Scientist: The target is a histidine kinase from Eubacteriales, with this sequence: MIIINKGNIWDNIVEDIKEKTEELENSNNELRALNCTIVHEIKAPVRAIDGYARIFIEDYAQQVNVDGINLINNIRNICSDTLLLINKLLDYIKFAEVESTKELINLELLIKSTFDELLFGYTDEKKIHLQFEGKLPSILGDNILMKQVIINIISNSLKFTHNKEVAVITVGYTFENNENIFYIKDNGVGFDMKFSERLFGIFERMHSDSEFEGSGVGLAIVKKLINKLGGRVWIIGEVGKGACTYFTIREDNILK

The starting design is a minibinder of 92 residues: GLSIAQRFALGLLDRLIEAIDSIPHPVIQRYRSLFVAPLELQKRVVLGEITQEEANDLQDEFLRRAREDGDFDDDDPFFRAARDIHRERRRR

Structure prediction before any mutation:
Amino acid sequence: MIIINKGNIWDNIVEDIKEKTEELENSNNELRALNCTIVHEIKAPVRAIDGYARIFIEDYAQQVNVDGINLINNIRNICSDTLLLINKLLDYIKFAEVESTKELINLELLIKSTFDELLFGYTDEKKIHLQFEGKLPSILGDNILMKQVIINIISNSLKFTHNKEVAVITVGYTFENNENIFYIKDNGVGFDMKFSERLFGIFERMHSDSEFEGSGVGLAIVKKLINKLGGRVWIIGEVGKGACTYFTIREDNILK
Amino acid sequence: GLSIAQRFALGLLDRLIEAIDSIPHPVIQRYRSLFVAPLELQKRVVLGEITQEEANDLQDEFLRRAREDGDFDDDDPFFRAARDIHRERRRR
């Protein structure tokens, strides 16, 4: 058996183990804090929706027929089931190892497949076109989270082009100021840039959507997801001309 | 035209889908379809495109296909919970 000088090597190994153990404990504590925050952030909007349904029944039951009341009562049952399912999933996560792994993502294929999925069951005669400006680089990222980003951006573009005879969604990539910038542009109704902070849902994202039916705009979600992946997101729009959502991907996650 | 109750119900259902989609947790998003499929079917009921019984039948078919396609195992306790919740609602 070869005996290595244990003085310096052993002390270095012990210190390295201590550092990695502390790093793991800190990461685990951050995950626990994040999970607790996520639980409260998820249940609150579902409980708010249930509360709105209850208020509707209490205040407006005399103004709608039984079928209308049954529709709203069914929403309350769905809220209850959703909360139950959320609780059971969170219990399952407590006892399962959760991994978020980077994998190679072909963004063009992901965007195209997501677009096709969102159009499934579309019955309008409206023409909707997806086009790409140039070639998109592949990225390393979490496929599930990136798909959610794409769903939210494209869903917004579909909603805000609803009244267009021909809807066009344009996807591209550029490299500027040492940043890898992806963009998804639509020819929809657009917006006045003075309201751009409302689009990120800072205060009343669920309640201030009377002009954007059923939306909230979903950009608070996009911002949260992109920030988790180490990027940033912004939007530029012009009333009557459309909107363009931009997000960045870290350089070490771009494969050219 | 859509009645006031129909428009209100659709708005609430859209907000539920948005709340689920806002969760930045990969495990929760893996099970997204179990949360969202019944919501999308309920939107079709509110729109009058299908009956509640037809929506229940389509949900049964969704759960059967999700198992057969390998999206979820029968032994997955969360997939079992989703099936049990659907079955209990159907009986009510």

Where do they meet?

Colleague: On a largely hydrophobic, helical surface of the target. Binder helix 1 lays F8, L12 and L16 against a patch that includes target I49, Y52, F56 and I75. In helix 2, binder F35 rests on target T82, L85 and I86. Helix 4 covers target L85, K88 and L89, and its R89 forms a salt bridge with target D81. All the structures and binding effects here are computed predictions, not measurements.

Scientist: Taking that design as the baseline, what do A9→G and D71→E do?

Colleague: The predicted effect is positive, and both substitutions enter the baseline. In helix 1, binder A9 sits against target I75, whereas G9 only grazes I72 and I75. Binder loop residue 71 stays acidic, without a steady partner. Elsewhere, binder I28 gains target I38 and binder F8 loses target I72. These contacts don't clearly explain the gain.

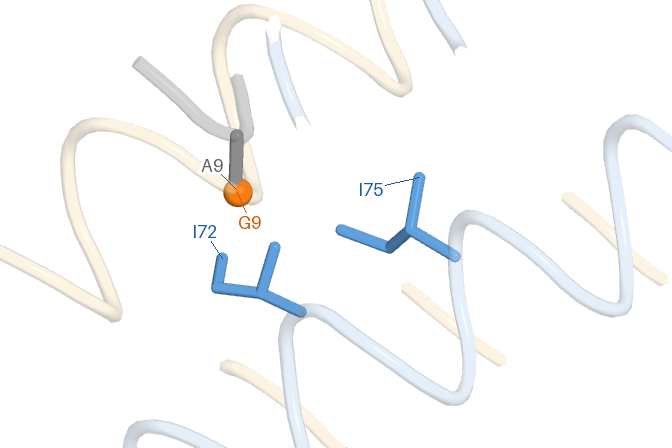
A9→G beside target I72 and I75, with the old side chain gray, the new residue orange and the target's residues blue. Throughout, dashed lines are the polar contacts of just the one model drawn; the text counts only contacts that most of the models share.

Scientist: What about I4→F with F78→Y?

Colleague: The modelled interface deteriorates, so the baseline stands. In helix 1, F4 engages target F56 and Y60, where I4 made only glancing contact. But in helix 4, F78 lay against target L85, K88, L89 and Y92, and Y78 keeps only L89. The binder shifts, and its A5 and A81 lose target F56 and K88, respectively. Tyrosine's hydroxyl may suit this greasy patch poorly, though either substitution could cause the shift.

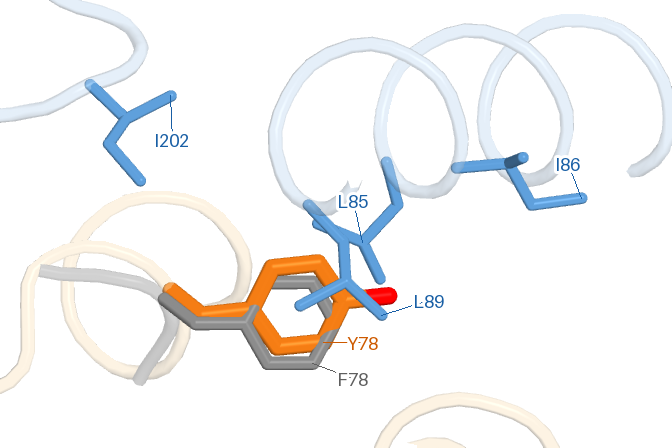
F78→Y near target L85, I86 and L89, with the old binder laid onto the new pose.

Scientist: And F35→Y with D76→R?

Colleague: That pair is expected to reduce affinity and is dropped. Binder Y35 keeps target L85 and I86 but trades T82 for L89. In a binder loop, R76 hydrogen-bonds to target Y92, which D76 only brushed. The pose moves, and binder L16 exchanges target V46 for T82. Burying a hydroxyl at position 35 may cost more than the new bond returns.

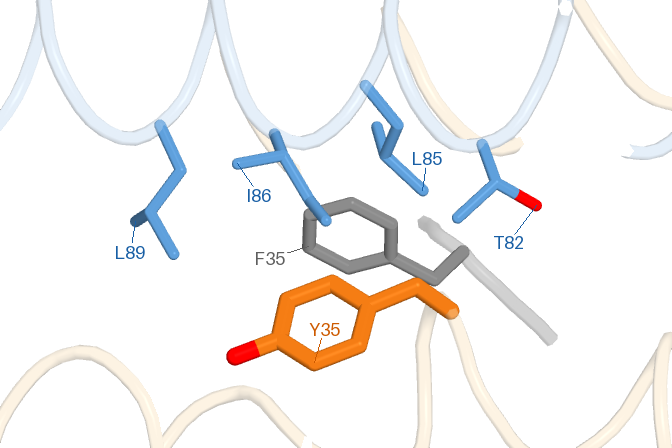
F35→Y among target T82, L85, I86 and L89.

Scientist: How do L12→V and H25→F fare?

Colleague: The modelled interaction gets much weaker, and neither is kept. Binder L12 spans target I49, A53 and I75, while the shorter valine misses A53. Binder loop residue 25 moves from target L34 and I38 to A33, L34 and T37. As the pose shifts, binder A5 and F8 lose target F56, and binder L16 loses target I49. Helix 1 seems to be unseated, whether by the smaller side chain or the bulkier loop.

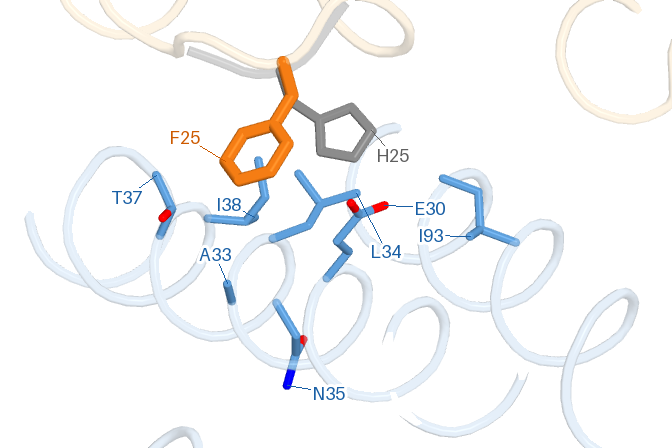
H25→F with nearby target residues, including A33, L34, T37 and I38.

Scientist: What happens with R15→F and H25→L?

Colleague: They are computed to be unfavorable, leaving the baseline as it is. In helix 1, F15 keeps arginine's contact with target I49 and adds P45. Binder L25 holds target I38 but lets go of L34, and the pose shifts again. Both hydrophobic replacements for H25 accompany a setback, so histidine may fit this loop better, although neither is tested alone.

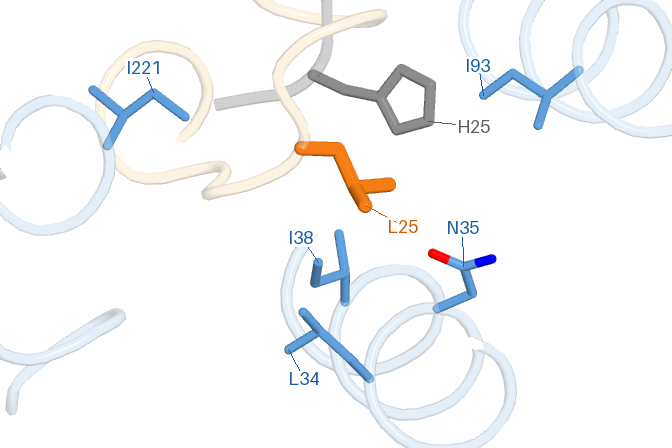
H25→L near target L34, N35, I38 and I93.

Scientist: What does the trial of L34→K and D76→W give?

Colleague: The predicted effect is strongly negative, and both are discarded. In the baseline, binder L34 in helix 2 just reaches target L85, and binder D76 skims target Y92. The variant cannot be placed reliably on the target, so there are no new contacts to interpret. A charge near a hydrophobic surface or a bulky ring in the loop might be disruptive, but that is conjecture.

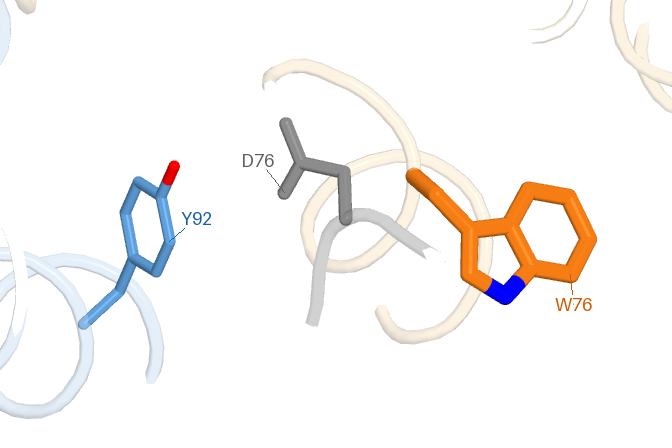
D76→W beside target Y92, with the variant laid onto the earlier design's pose.

Scientist: Suppose helix 4 takes F78→I and I85→T.

Colleague: The predicted effect is neutral, so the baseline stays. Binder I78 retains target K88, L89 and Y92 but loses L85. Binder I85 covered target D81, L84 and L85, whereas the smaller, more polar threonine meets only D81. This helix apparently tolerates somewhat less hydrophobic contact.

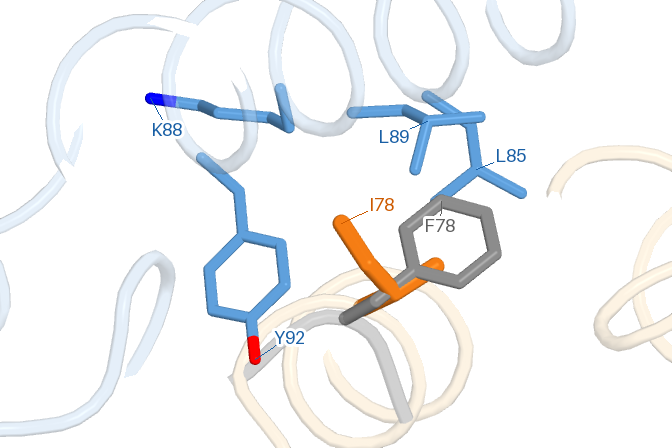
F78→I against target L85, K88, L89 and Y92, with the old binder laid onto the new pose.

Scientist: What about I23→S with L47→R?

Colleague: The modelled interface improves, and this becomes the baseline. Binder loop residue I23 leaned on target I38 and I42, while serine hardly reaches I42. Position 47 in helix 2 has no lasting target contact in either form. The gains are elsewhere: binder A37 and F62 meet target F120, and binder V46 meets target L71. Perhaps a smaller loop residue lets helix 2 settle, but the arginine could also contribute.

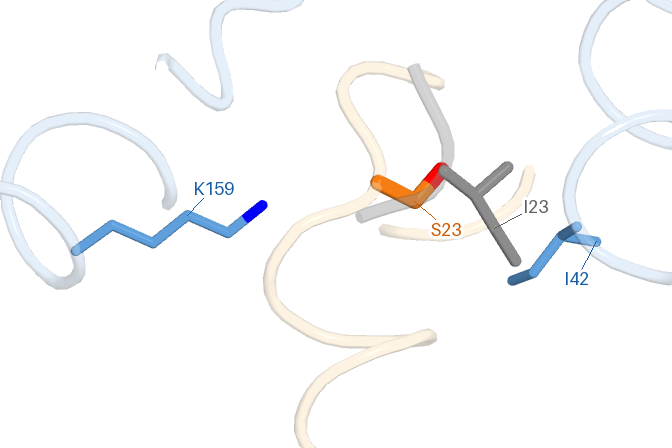
I23→S near target I42 and K159, with the old binder laid onto the new pose.

Scientist: And L13→I together with E40→Y?

Colleague: The modelled interaction gets weaker, so neither carries forward. Binder residue 13 touches target I75 either way. In helix 2, Y40 lies against target F120 and G121, where glutamate only grazed G121. That added contact doesn't explain the loss. One possibility is that isoleucine, which branches close to the backbone, suits helix 1 less well here than leucine.

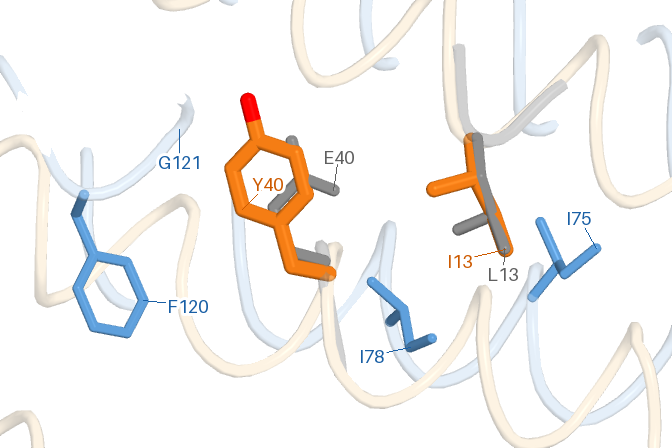
E40→Y and L13→I with target I75, I78, F120 and G121.

Scientist: What if F78→I is paired with A19→I?

Colleague: That combination is expected to enhance affinity, and both join the baseline. In helix 1, A19 reached only target P45, while isoleucine also covers I42. Binder I78 keeps phenylalanine's contacts with target L85, K88 and L89 and adds Y92, and binder A82 gains target L85. Since F78→I was earlier part of a neutral pair, filling space at position 19 is a plausible cause, but the backgrounds differ.

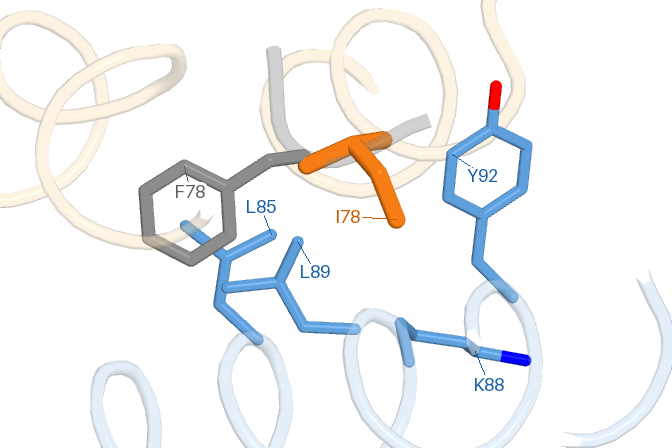
F78→I among target L85, K88, L89 and Y92.

Scientist: How about R15→Q and S22→V, both in helix 1?

Colleague: Predicted affinity is about the same, and the baseline holds. Binder Q15 lies against target I49 as arginine did, suggesting that this contact needs no charge. Binder residue 22 has no steady partner before or after. Binder H25 picks up target T37, while binder I28 loses target I42.

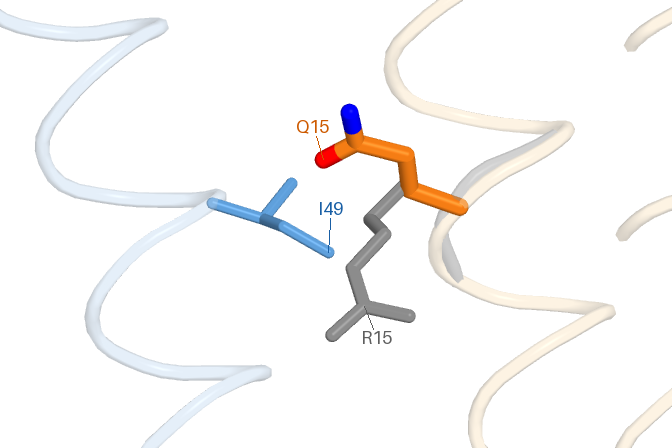
R15→Q beside target I49.

Scientist: What do E18→S and S23→P do?

Colleague: They are computed to be neutral and aren't adopted. Position 18 in helix 1 makes no stable target contact either way, and proline gives up binder S23's faint contacts with target I42 and Q148. Binder I19 gains target I49 as binder I78 loses target L85. Neither substituted position seems to bear much of the interface.

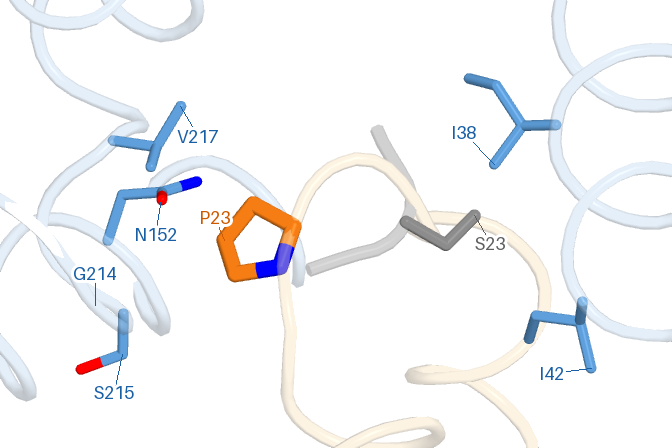
S23→P with surrounding target residues, including I38, I42 and N152.

Scientist: And L41→V with A82→V?

Colleague: The modelled interaction is about as strong as before, so the baseline remains. Shortening binder L41 in helix 2 removes its contact with target F120, while V82 in helix 4 meets target L85 as alanine did. The pose shifts: binder F35 loses target T82 and L89, but binder Q42 hydrogen-bonds to target N74. The gains and losses may cancel.

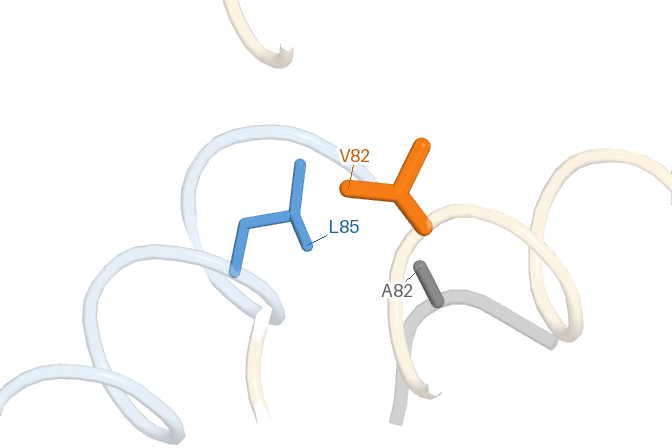
A82→V next to target L85.

Scientist: What comes of R15→K and Q29→I?

Colleague: Little change in affinity is expected, and neither is retained. Binder K15 still rests on target I49, and residue 29 in helix 2 still rests on target Q148, though binder I78 loses target L85. The carbon portions of the old and new side chains probably serve equally well.

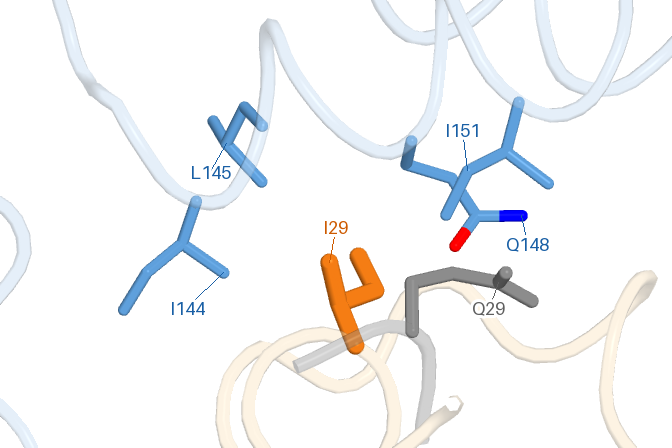
Q29→I near target I144, L145, Q148 and I151.

Scientist: How does the trial of I28→V and I85→L turn out?

Colleague: The modelled interface holds level, with no change of baseline. In helix 2, V28 keeps target I42 and adds I38, which binder H25 gives up. Leucine at binder position 85 covers target D81, L84 and L85, just as isoleucine does. Both substitutions preserve hydrophobic character, which may be why they are tolerated.

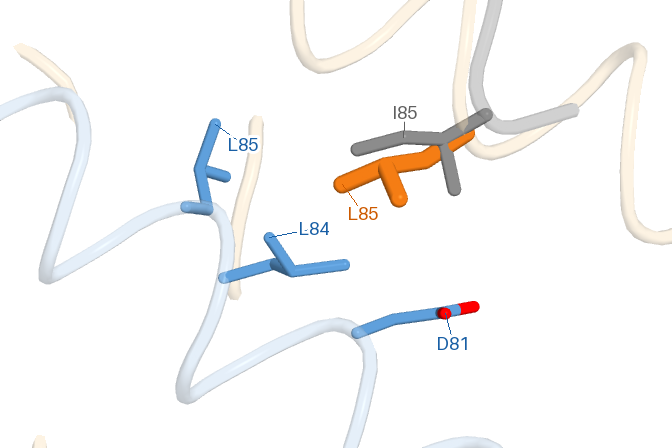
Binder I85→L against target D81, L84 and L85.

Scientist: What about L13→W and L34→V?

Colleague: The modelled interface deteriorates sharply, and the pair is set aside. Binder W13 keeps target I75 and adds target I78, while binder V34, like leucine, only brushes target L85. Despite some new contacts nearby, binder I28 loses target I42, binder F35 loses target L89, and binder I78 loses target L85. The large ring may act as a wedge. However, both trials that replace binder L34 go badly, so that leucine could matter for the binder's own fold.

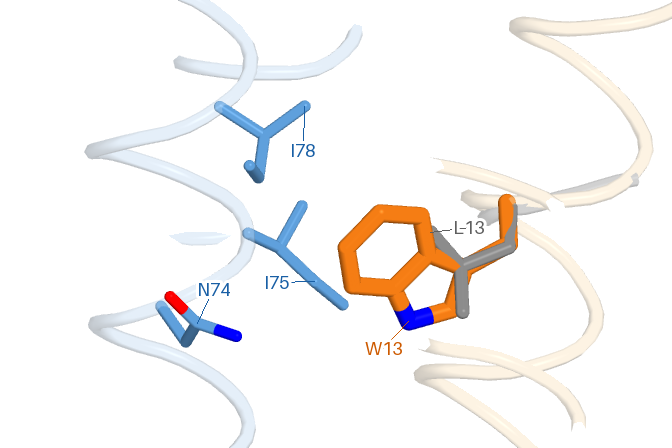
L13→W near target N74, I75 and I78, with the old binder laid onto the new pose.

Scientist: Which design is best overall?

Colleague: The one carrying A9→G, A19→I, I23→S, L47→R, D71→E and F78→I. Its modelled interaction is much stronger than the starting design's, and its interface is predicted with confidence. Its sequence is: GLSIAQRFGLGLLDRLIEIIDSSPHPVIQRYRSLFVAPLELQKRVVRGEITQEEANDLQDEFLRRAREDGEFDDDDPIFRAARDIHRERRRR

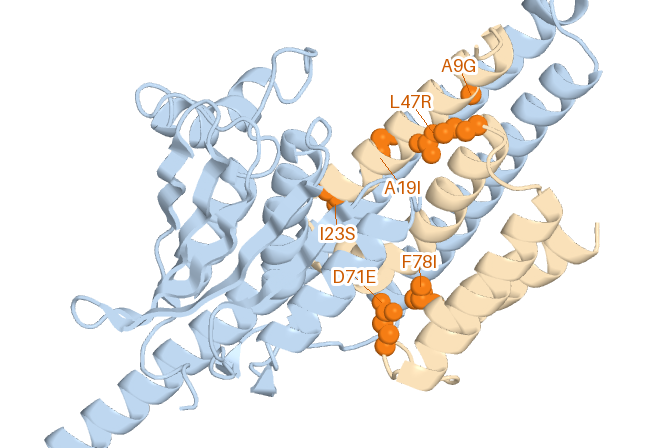
The whole final complex, with the target pale blue, the binder pale orange and side chains that differ from the start as orange spheres.

Scientist: So what does this target want from a binder?

Colleague: The predictions favor broad hydrophobic contact from three helices. In helix 1, that means aromatic F8 on target Y52 and F56, leucines at 12, 13 and 16 across the patch around target I49 and I75, and isoleucine at 19 on target I42 and P45. Helix 2 supplies F35 for target T82, L85, I86 and L89, with A37 and L41 on target F120. Helix 4 sets aliphatic side chains at 78 and 85 along the target's stretch from D81 to Y92.

Complementary charges border this surface: binder R89 pairs with target D81, binder R32 with target E117, and binder E71 with target K147, although E71 also lies near the like charge of E117. Binder position 15 accepts arginine, lysine or glutamine, and position 23 needs no large side chain.

Because the substitutions come in pairs, the cautions are tentative. The predictions argue against tyrosine at binder positions 35 and 78, hydrophobic replacements for H25, shortening L12, and replacing the binder's L13, L34 or D76. They favor side chains that keep all three helices seated over bulky ones that add a contact in one place while others are lost.